The design starts as an antibody Fv set against a nonstructural protein, with residues numbered sequentially along each chain.

Target: MKLYALHDRKACAFSSFHVERSDAQASRGFADAVRAKDSVFSKYPEDFELVSLCDVHAEYDDLPTHMAVGAMEFRVVLSASQVVSLDAAASGQLSLLKEA

Starting design: VH: EVQLVQSGAEVKKPGSSVKVSCKASGYLKPYAQIHWVRQAPGQGLEWIGYIIFYSGNTKYAQKFQGRVTLTSDKSTSTAYMELSSLRSEDTAVYYCARDNEDTDALDVWGQGTTVTVSS VL: DIQMTQSPSSLSASVGDRVTITCRASEHVFKFVSWYQQKPGKVPKLLIYNANNLEEGVPSRFSGSGSGTDFTLTISSLQPEDVATYYCQHVWDDVRTFGQGTRLEIK

All structures and effects described here come from computation, and none has been measured. Binder residues carry a VH or VL label; unlabelled residues belong to the target.

VH gathers around Arg21, in a target loop. VH Asp99 and VH Asp104 form salt bridges with it, while VH Gln33 and VH Glu101 lie against it. VL covers the neighboring helices: VL Phe32 rests on Asp23, Ala24 and Ser27, and VL Phe30 on Ala31, Arg35, Val83 and Leu86. VL Trp92 and VL Asp94 engage Arg28. This design is the first template.

## Variant 1

VH Y31E, VH D104Y and VL K31N are predicted to destabilize the complex severely. No reliable pose emerges, so the new contacts are unknown. In the template, VH Tyr31 touches Met1, VL Lys31 grazes Val77, and VH Asp104 both pairs with Arg21 and hydrogen-bonds to Ser22. Tyrosine cannot supply that negative charge, a plausible cost.

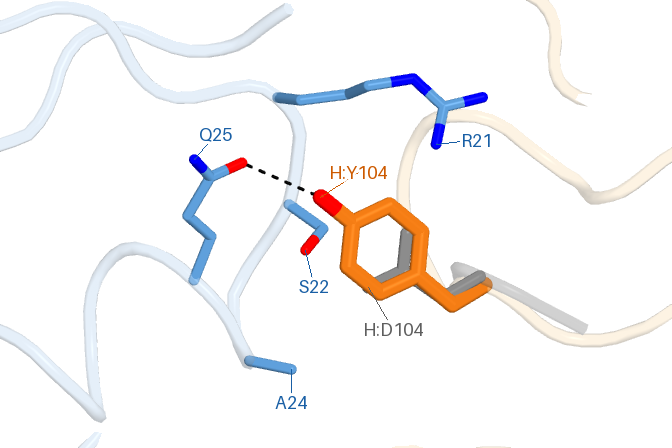
VH D104Y near Arg21 and Ser22, with the old side chain gray, the new one orange and target residues blue. In every panel, a dashed line is a polar contact in that particular model; the text follows the consensus of the predictions, so the two can differ.

## Variant 2

For VH Y31H with VL F32L, the predicted effect is strongly negative. The binder's placement becomes uncertain. Both changes shrink aromatic side chains, one on Met1 and the other on Asp23, Ala24 and Ser27, where leucine may cover the helix less well than a flat ring.

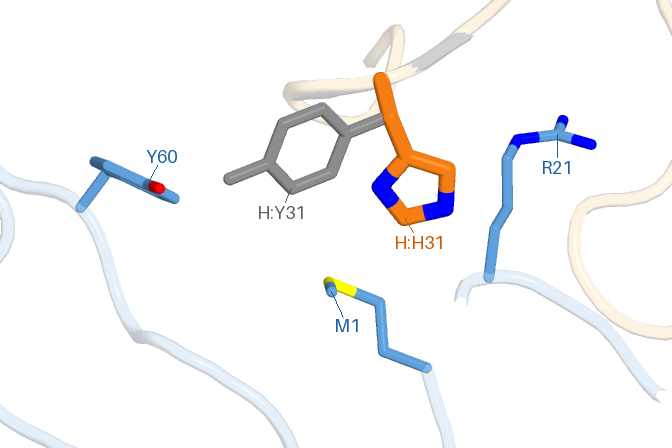
VH Y31H, overlaid on the template's pose, near Met1, Arg21 and Tyr60.

## Variant 3

Together, VH P30R, VH D99N and VL D93V are predicted to be harmful. VH Pro30 has no lasting target contact, and VL Asp93 lies against Arg28. Two acids beside arginines become neutral, including the salt-bridging VH Asp99. Poorer charge pairing is a possible cause, though no dependable pose confirms it.

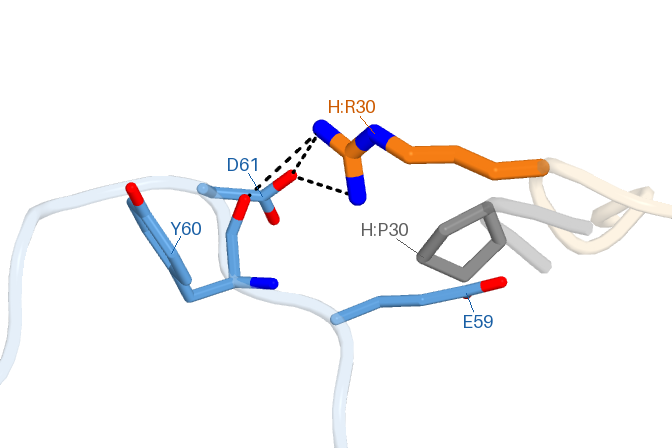
VH P30R beside Glu59, Tyr60 and Asp61.

## Variant 4

Combining VH Q33M, VH D99E and VL F32Y is predicted to destabilize the complex greatly. The model settles on no clear arrangement. Two changes alter neighbors of Arg21, with glutamate keeping the charge but extending its reach. The third adds a hydroxyl to the ring lying on the helix at Ala24.

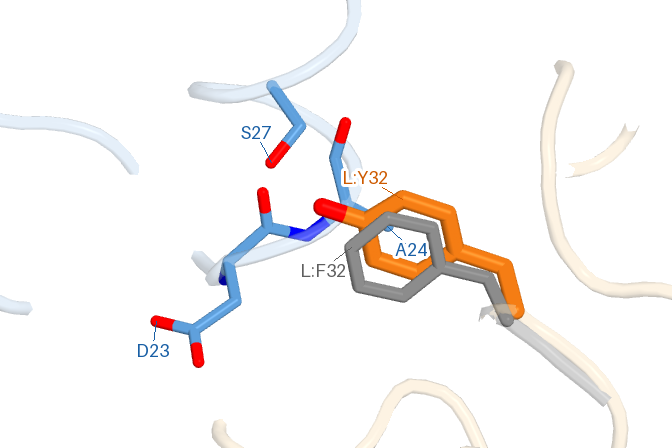
VL F32Y, overlaid on the template's pose, with Asp23, Ala24 and Ser27.

## Variant 5

The predicted effect of VH E101W, VH D104N and VL H28K is sharply negative. Two acids next to Arg21 disappear, as does the VL histidine that touches Leu86 and Ala90 and hydrogen-bonds to Asp87. The pose is unresolved, but the loop's arginine probably misses that negative charge.

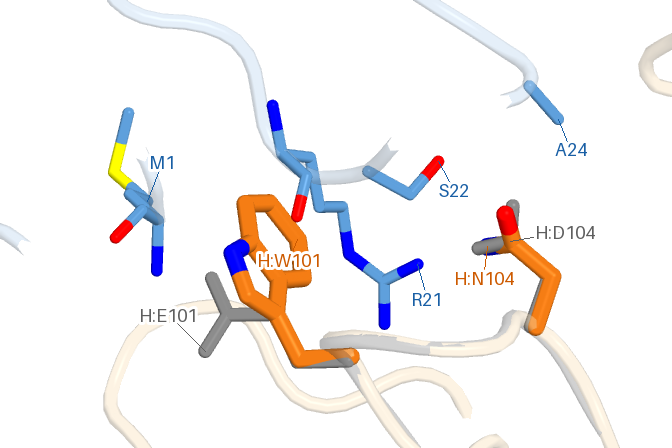
VH E101W and VH D104N, overlaid on the template's pose, near Met1, Arg21 and Ser22.

## Variant 6

VH E101P, VH D102G and VH D104M are predicted to be very harmful. They strip three acids from CDR-H3, including VH Asp102, which only brushes Lys2, Ser22 and Asp23. Proline and glycine could also reshape the loop, although the model is too uncertain to show this.

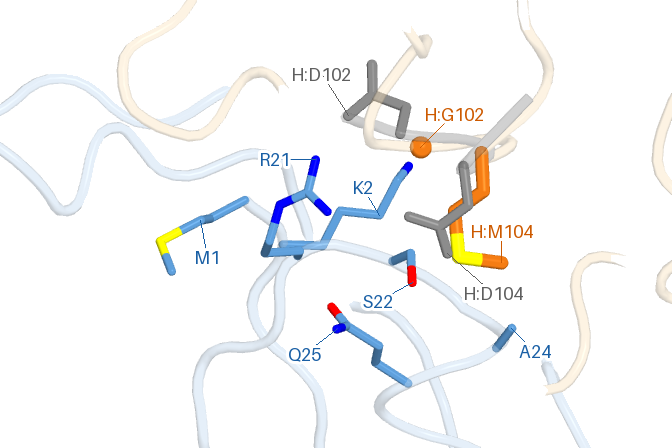
VH D102G and VH D104M near Lys2, Arg21 and Ser22.

## Variant 7

With VH D99T, VL F30Y and VL D94E, the predicted effect is strongly negative. Threonine gives up a salt bridge to Arg21, glutamate lengthens the partner of Arg28, and tyrosine adds a hydroxyl near Arg35. Without a trustworthy pose, their shares cannot be separated.

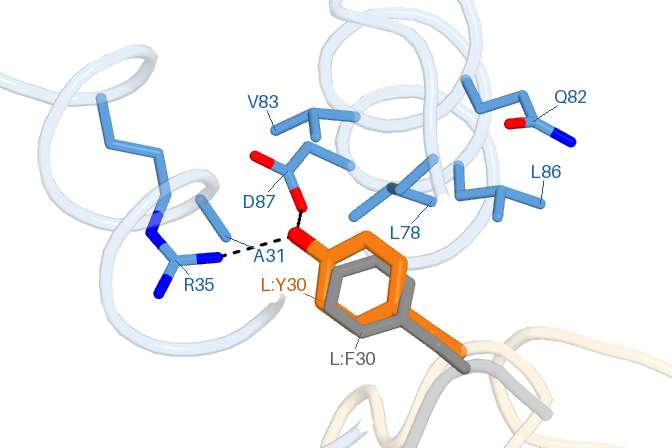
VL F30Y among Ala31, Arg35, Val83, Leu86 and Asp87.

## Variant 8

VH D99E, VH D102T and VL F30M are predicted to destabilize the complex. They lengthen an acid paired with Arg21, neutralize another near Lys2, and replace the ring on Val83 and Leu86 with a flexible chain. Where the new side chains settle is unclear.

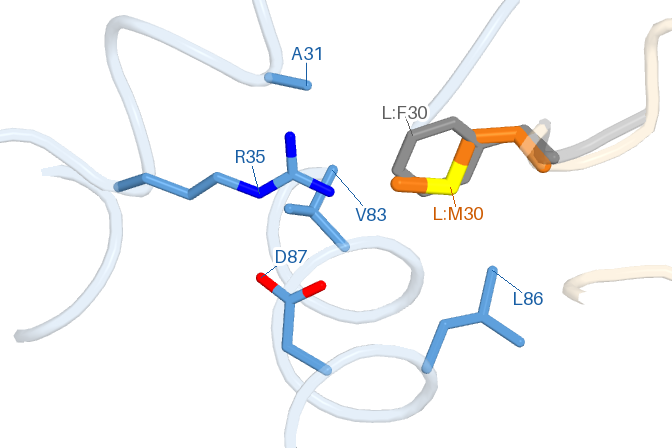
VL F30M near Ala31, Val83 and Leu86.

## Variant 9

The set VH D104F, VL H28Y and VL D93Y is predicted to be highly harmful. Bulky rings replace polar residues that meet Arg21, Asp87 and Arg28, respectively. Again a salt-bridge partner of Arg21 is removed, and again no convincing pose results.

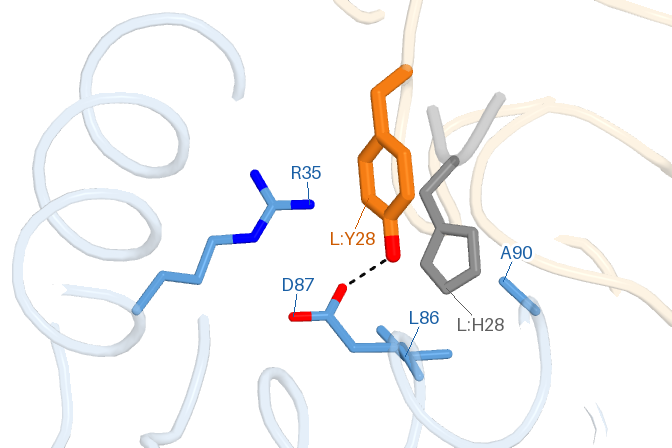
VL H28Y beside Leu86, Asp87 and Ala90.

## Variant 10

For VH K29F, VH Q33R and VH D102G, the predicted effect is negative. VH Lys29 has no regular target contact, and VH Asp102 only faint ones. Arginine at VH 33 would put a positive charge beside Arg21, so repulsion is plausible, but the pose remains in doubt.

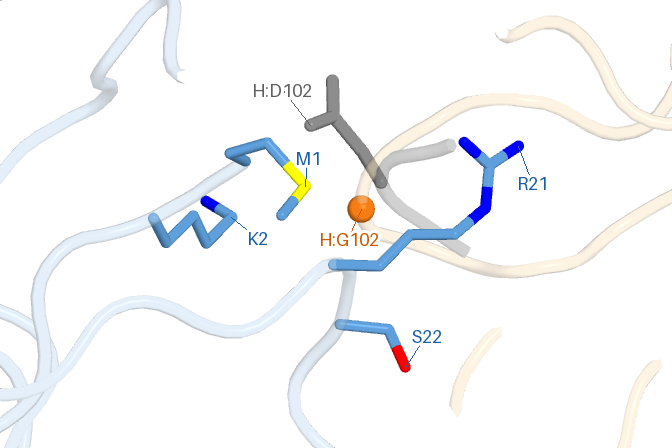
VH D102G near Lys2, Arg21 and Ser22.

## Variant 11

VH D102T and VL F30M are predicted to stabilize the complex. Where the aspartate only grazed the target, VH Thr102 sits against Lys2 and forms a backbone-to-backbone hydrogen bond with Asp23. VL Met30 trades the ring's contacts with Ala31, Arg35 and Leu86 for hydrophobic Leu78, keeping Val83. Arg21 also gains a contact with VH Tyr31 and a backbone hydrogen bond with VH Glu101.

Variant 8 differs only by VH D99E, which isolates that change as harmful in the prediction. The site apparently needs aspartate's short reach as well as its charge. Variant 11 becomes the template.

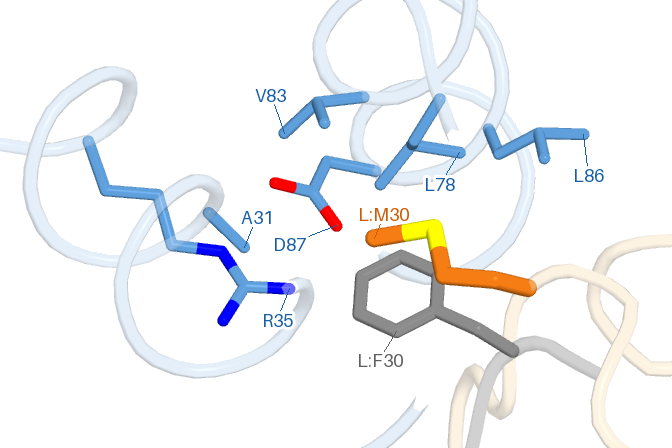
VL F30M with Leu78, Val83 and Leu86.

## Variant 12

The combination of VH E101D, VL H28L and VL M30Y is predicted to be helpful. VH Asp101 stays against Arg21 but loses the glutamate's hydrogen bonds to it and Met1. VL Leu28 touches Leu86 and Asp87, where histidine touched Leu86 and Ala90. VL Tyr30 leaves Leu78, covers Ala31, Val83 and Leu86, and hydrogen-bonds to Arg35 and Asp87. A ring with a polar tip may suit this hydrophobic patch with charged edges, which suggests that variant 7 suffered from its other changes. All three are carried forward.

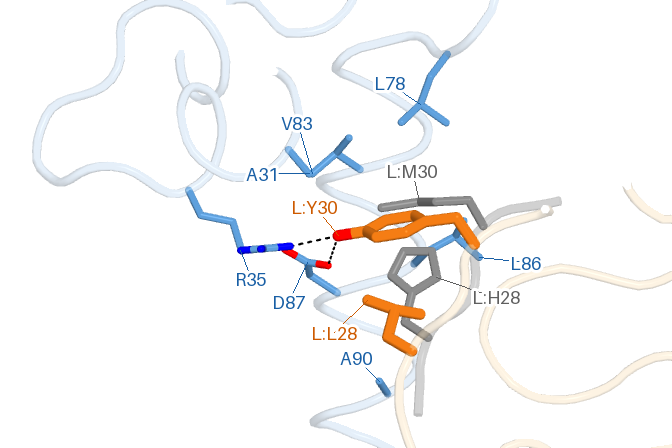
VL M30Y and VL H28L near Arg35, Val83, Leu86 and Asp87.

## Variant 13

VH P30N with VL K31V is predicted to be harmless, with no clear benefit. Proline only skims Ala58, whereas VH Asn30 hydrogen-bonds to Glu59, and VH Tyr31 gains a bond to the Met1 backbone. However, VL Val31 gives up the lysine's hydrogen bond to the Val77 backbone and just brushes Gln82. Arg21 also loses its salt bridge with VH Asp99 and its packing with VH Gln33 and VH Asp101. Gains and losses seem to cancel, and the template is unchanged.

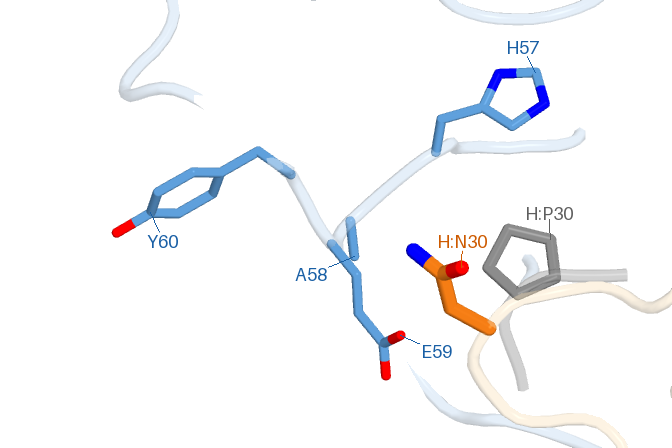
VH P30N beside Ala58 and Glu59.

## Variant 14

For VH Q33V, VL L28V and VL Y30M, the predicted effect is positive. VH Val33 lies against Arg21 as glutamine did, and VL Val28 keeps Leu86 but releases Asp87. VL Met30 forgoes the tyrosine's hydrogen bonds and nestles among Leu78, Val83 and Leu86. Elsewhere, VL Trp92 reaches Ala31 and VL Asp94 regains its salt bridge with Arg28, while VH Asp101 slips off Arg21. Better overall seating may outweigh the lost bonds. This is the new template.

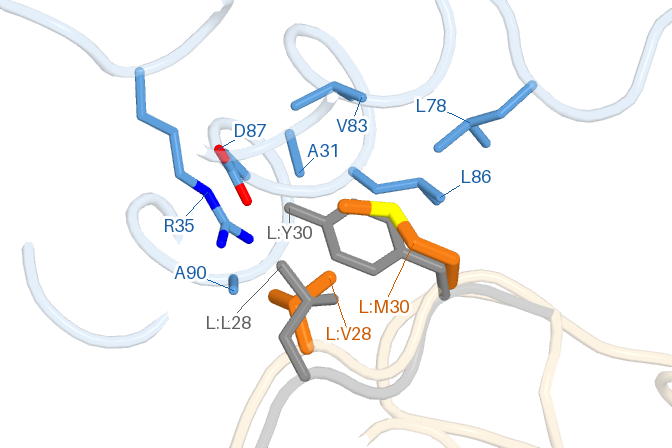
VL Y30M and VL L28V near Leu78, Val83 and Leu86.

## Variant 15

VH Y31E, VH F53H and VH N100R are predicted to stabilize the complex. VH Glu31 exchanges the tyrosine's packing on Met1 for a backbone hydrogen bond with Arg21, and VH Thr102 gains a backbone-to-backbone bond with the same arginine. VH 53 has no persistent target contact before or after, and VH 100 still only grazes Arg21, so contacts explain no role for either. VH Y31E also appears in variant 1, hinting that the trouble there lay elsewhere. All three changes are kept.

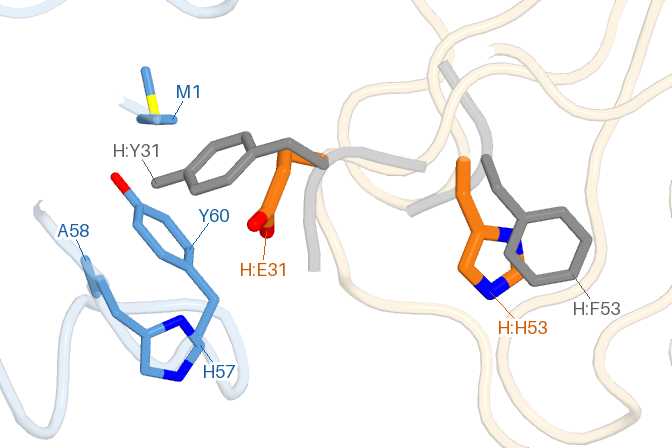
VH Y31E and VH F53H near Met1, Ala58 and Tyr60.

## What the target wants

Variant 15 is the best design overall, predicted to be far better than the start and modelled with a confident interface. It carries VH Y31E, Q33V, F53H, N100R, E101D and D102T, plus VL H28V and F30M.

Final design: VH: EVQLVQSGAEVKKPGSSVKVSCKASGYLKPEAVIHWVRQAPGQGLEWIGYIIHYSGNTKYAQKFQGRVTLTSDKSTSTAYMELSSLRSEDTAVYYCARDRDTTDALDVWGQGTTVTVSS VL: DIQMTQSPSSLSASVGDRVTITCRASEVVMKFVSWYQQKPGKVPKLLIYNANNLEEGVPSRFSGSGSGTDFTLTISSLQPEDVATYYCQHVWDDVRTFGQGTRLEIK

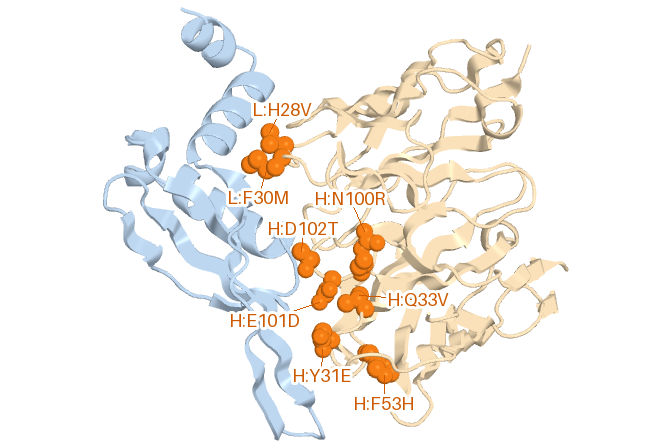
The final complex, with the target pale blue, the binder pale orange and side chains that differ from the start as orange spheres.

The predictions favor surrounding Arg21 with aspartates at VH 99 and VH 104 for salt bridges, an acid at VH 101, and a compact neutral residue such as valine at VH 33. Backbone hydrogen bonds involving VH Glu31 and VH Thr102 complete the hold on the loop.

On the helices, they favor VL Phe32 over Ala24 and Ser27, with VL Trp92 and VL Asp94 at Arg28. The patch formed by Leu78, Val83 and Leu86 suits hydrophobic side chains: valine or leucine at VL 28, and methionine or the more polar tyrosine at VL 30.

The clearest thing to avoid is lengthening VH Asp99. Neutralizing it, replacing VH Asp104 or VL Phe32, and placing arginine at VH 33 also look unfavorable, though these are tested only alongside other changes.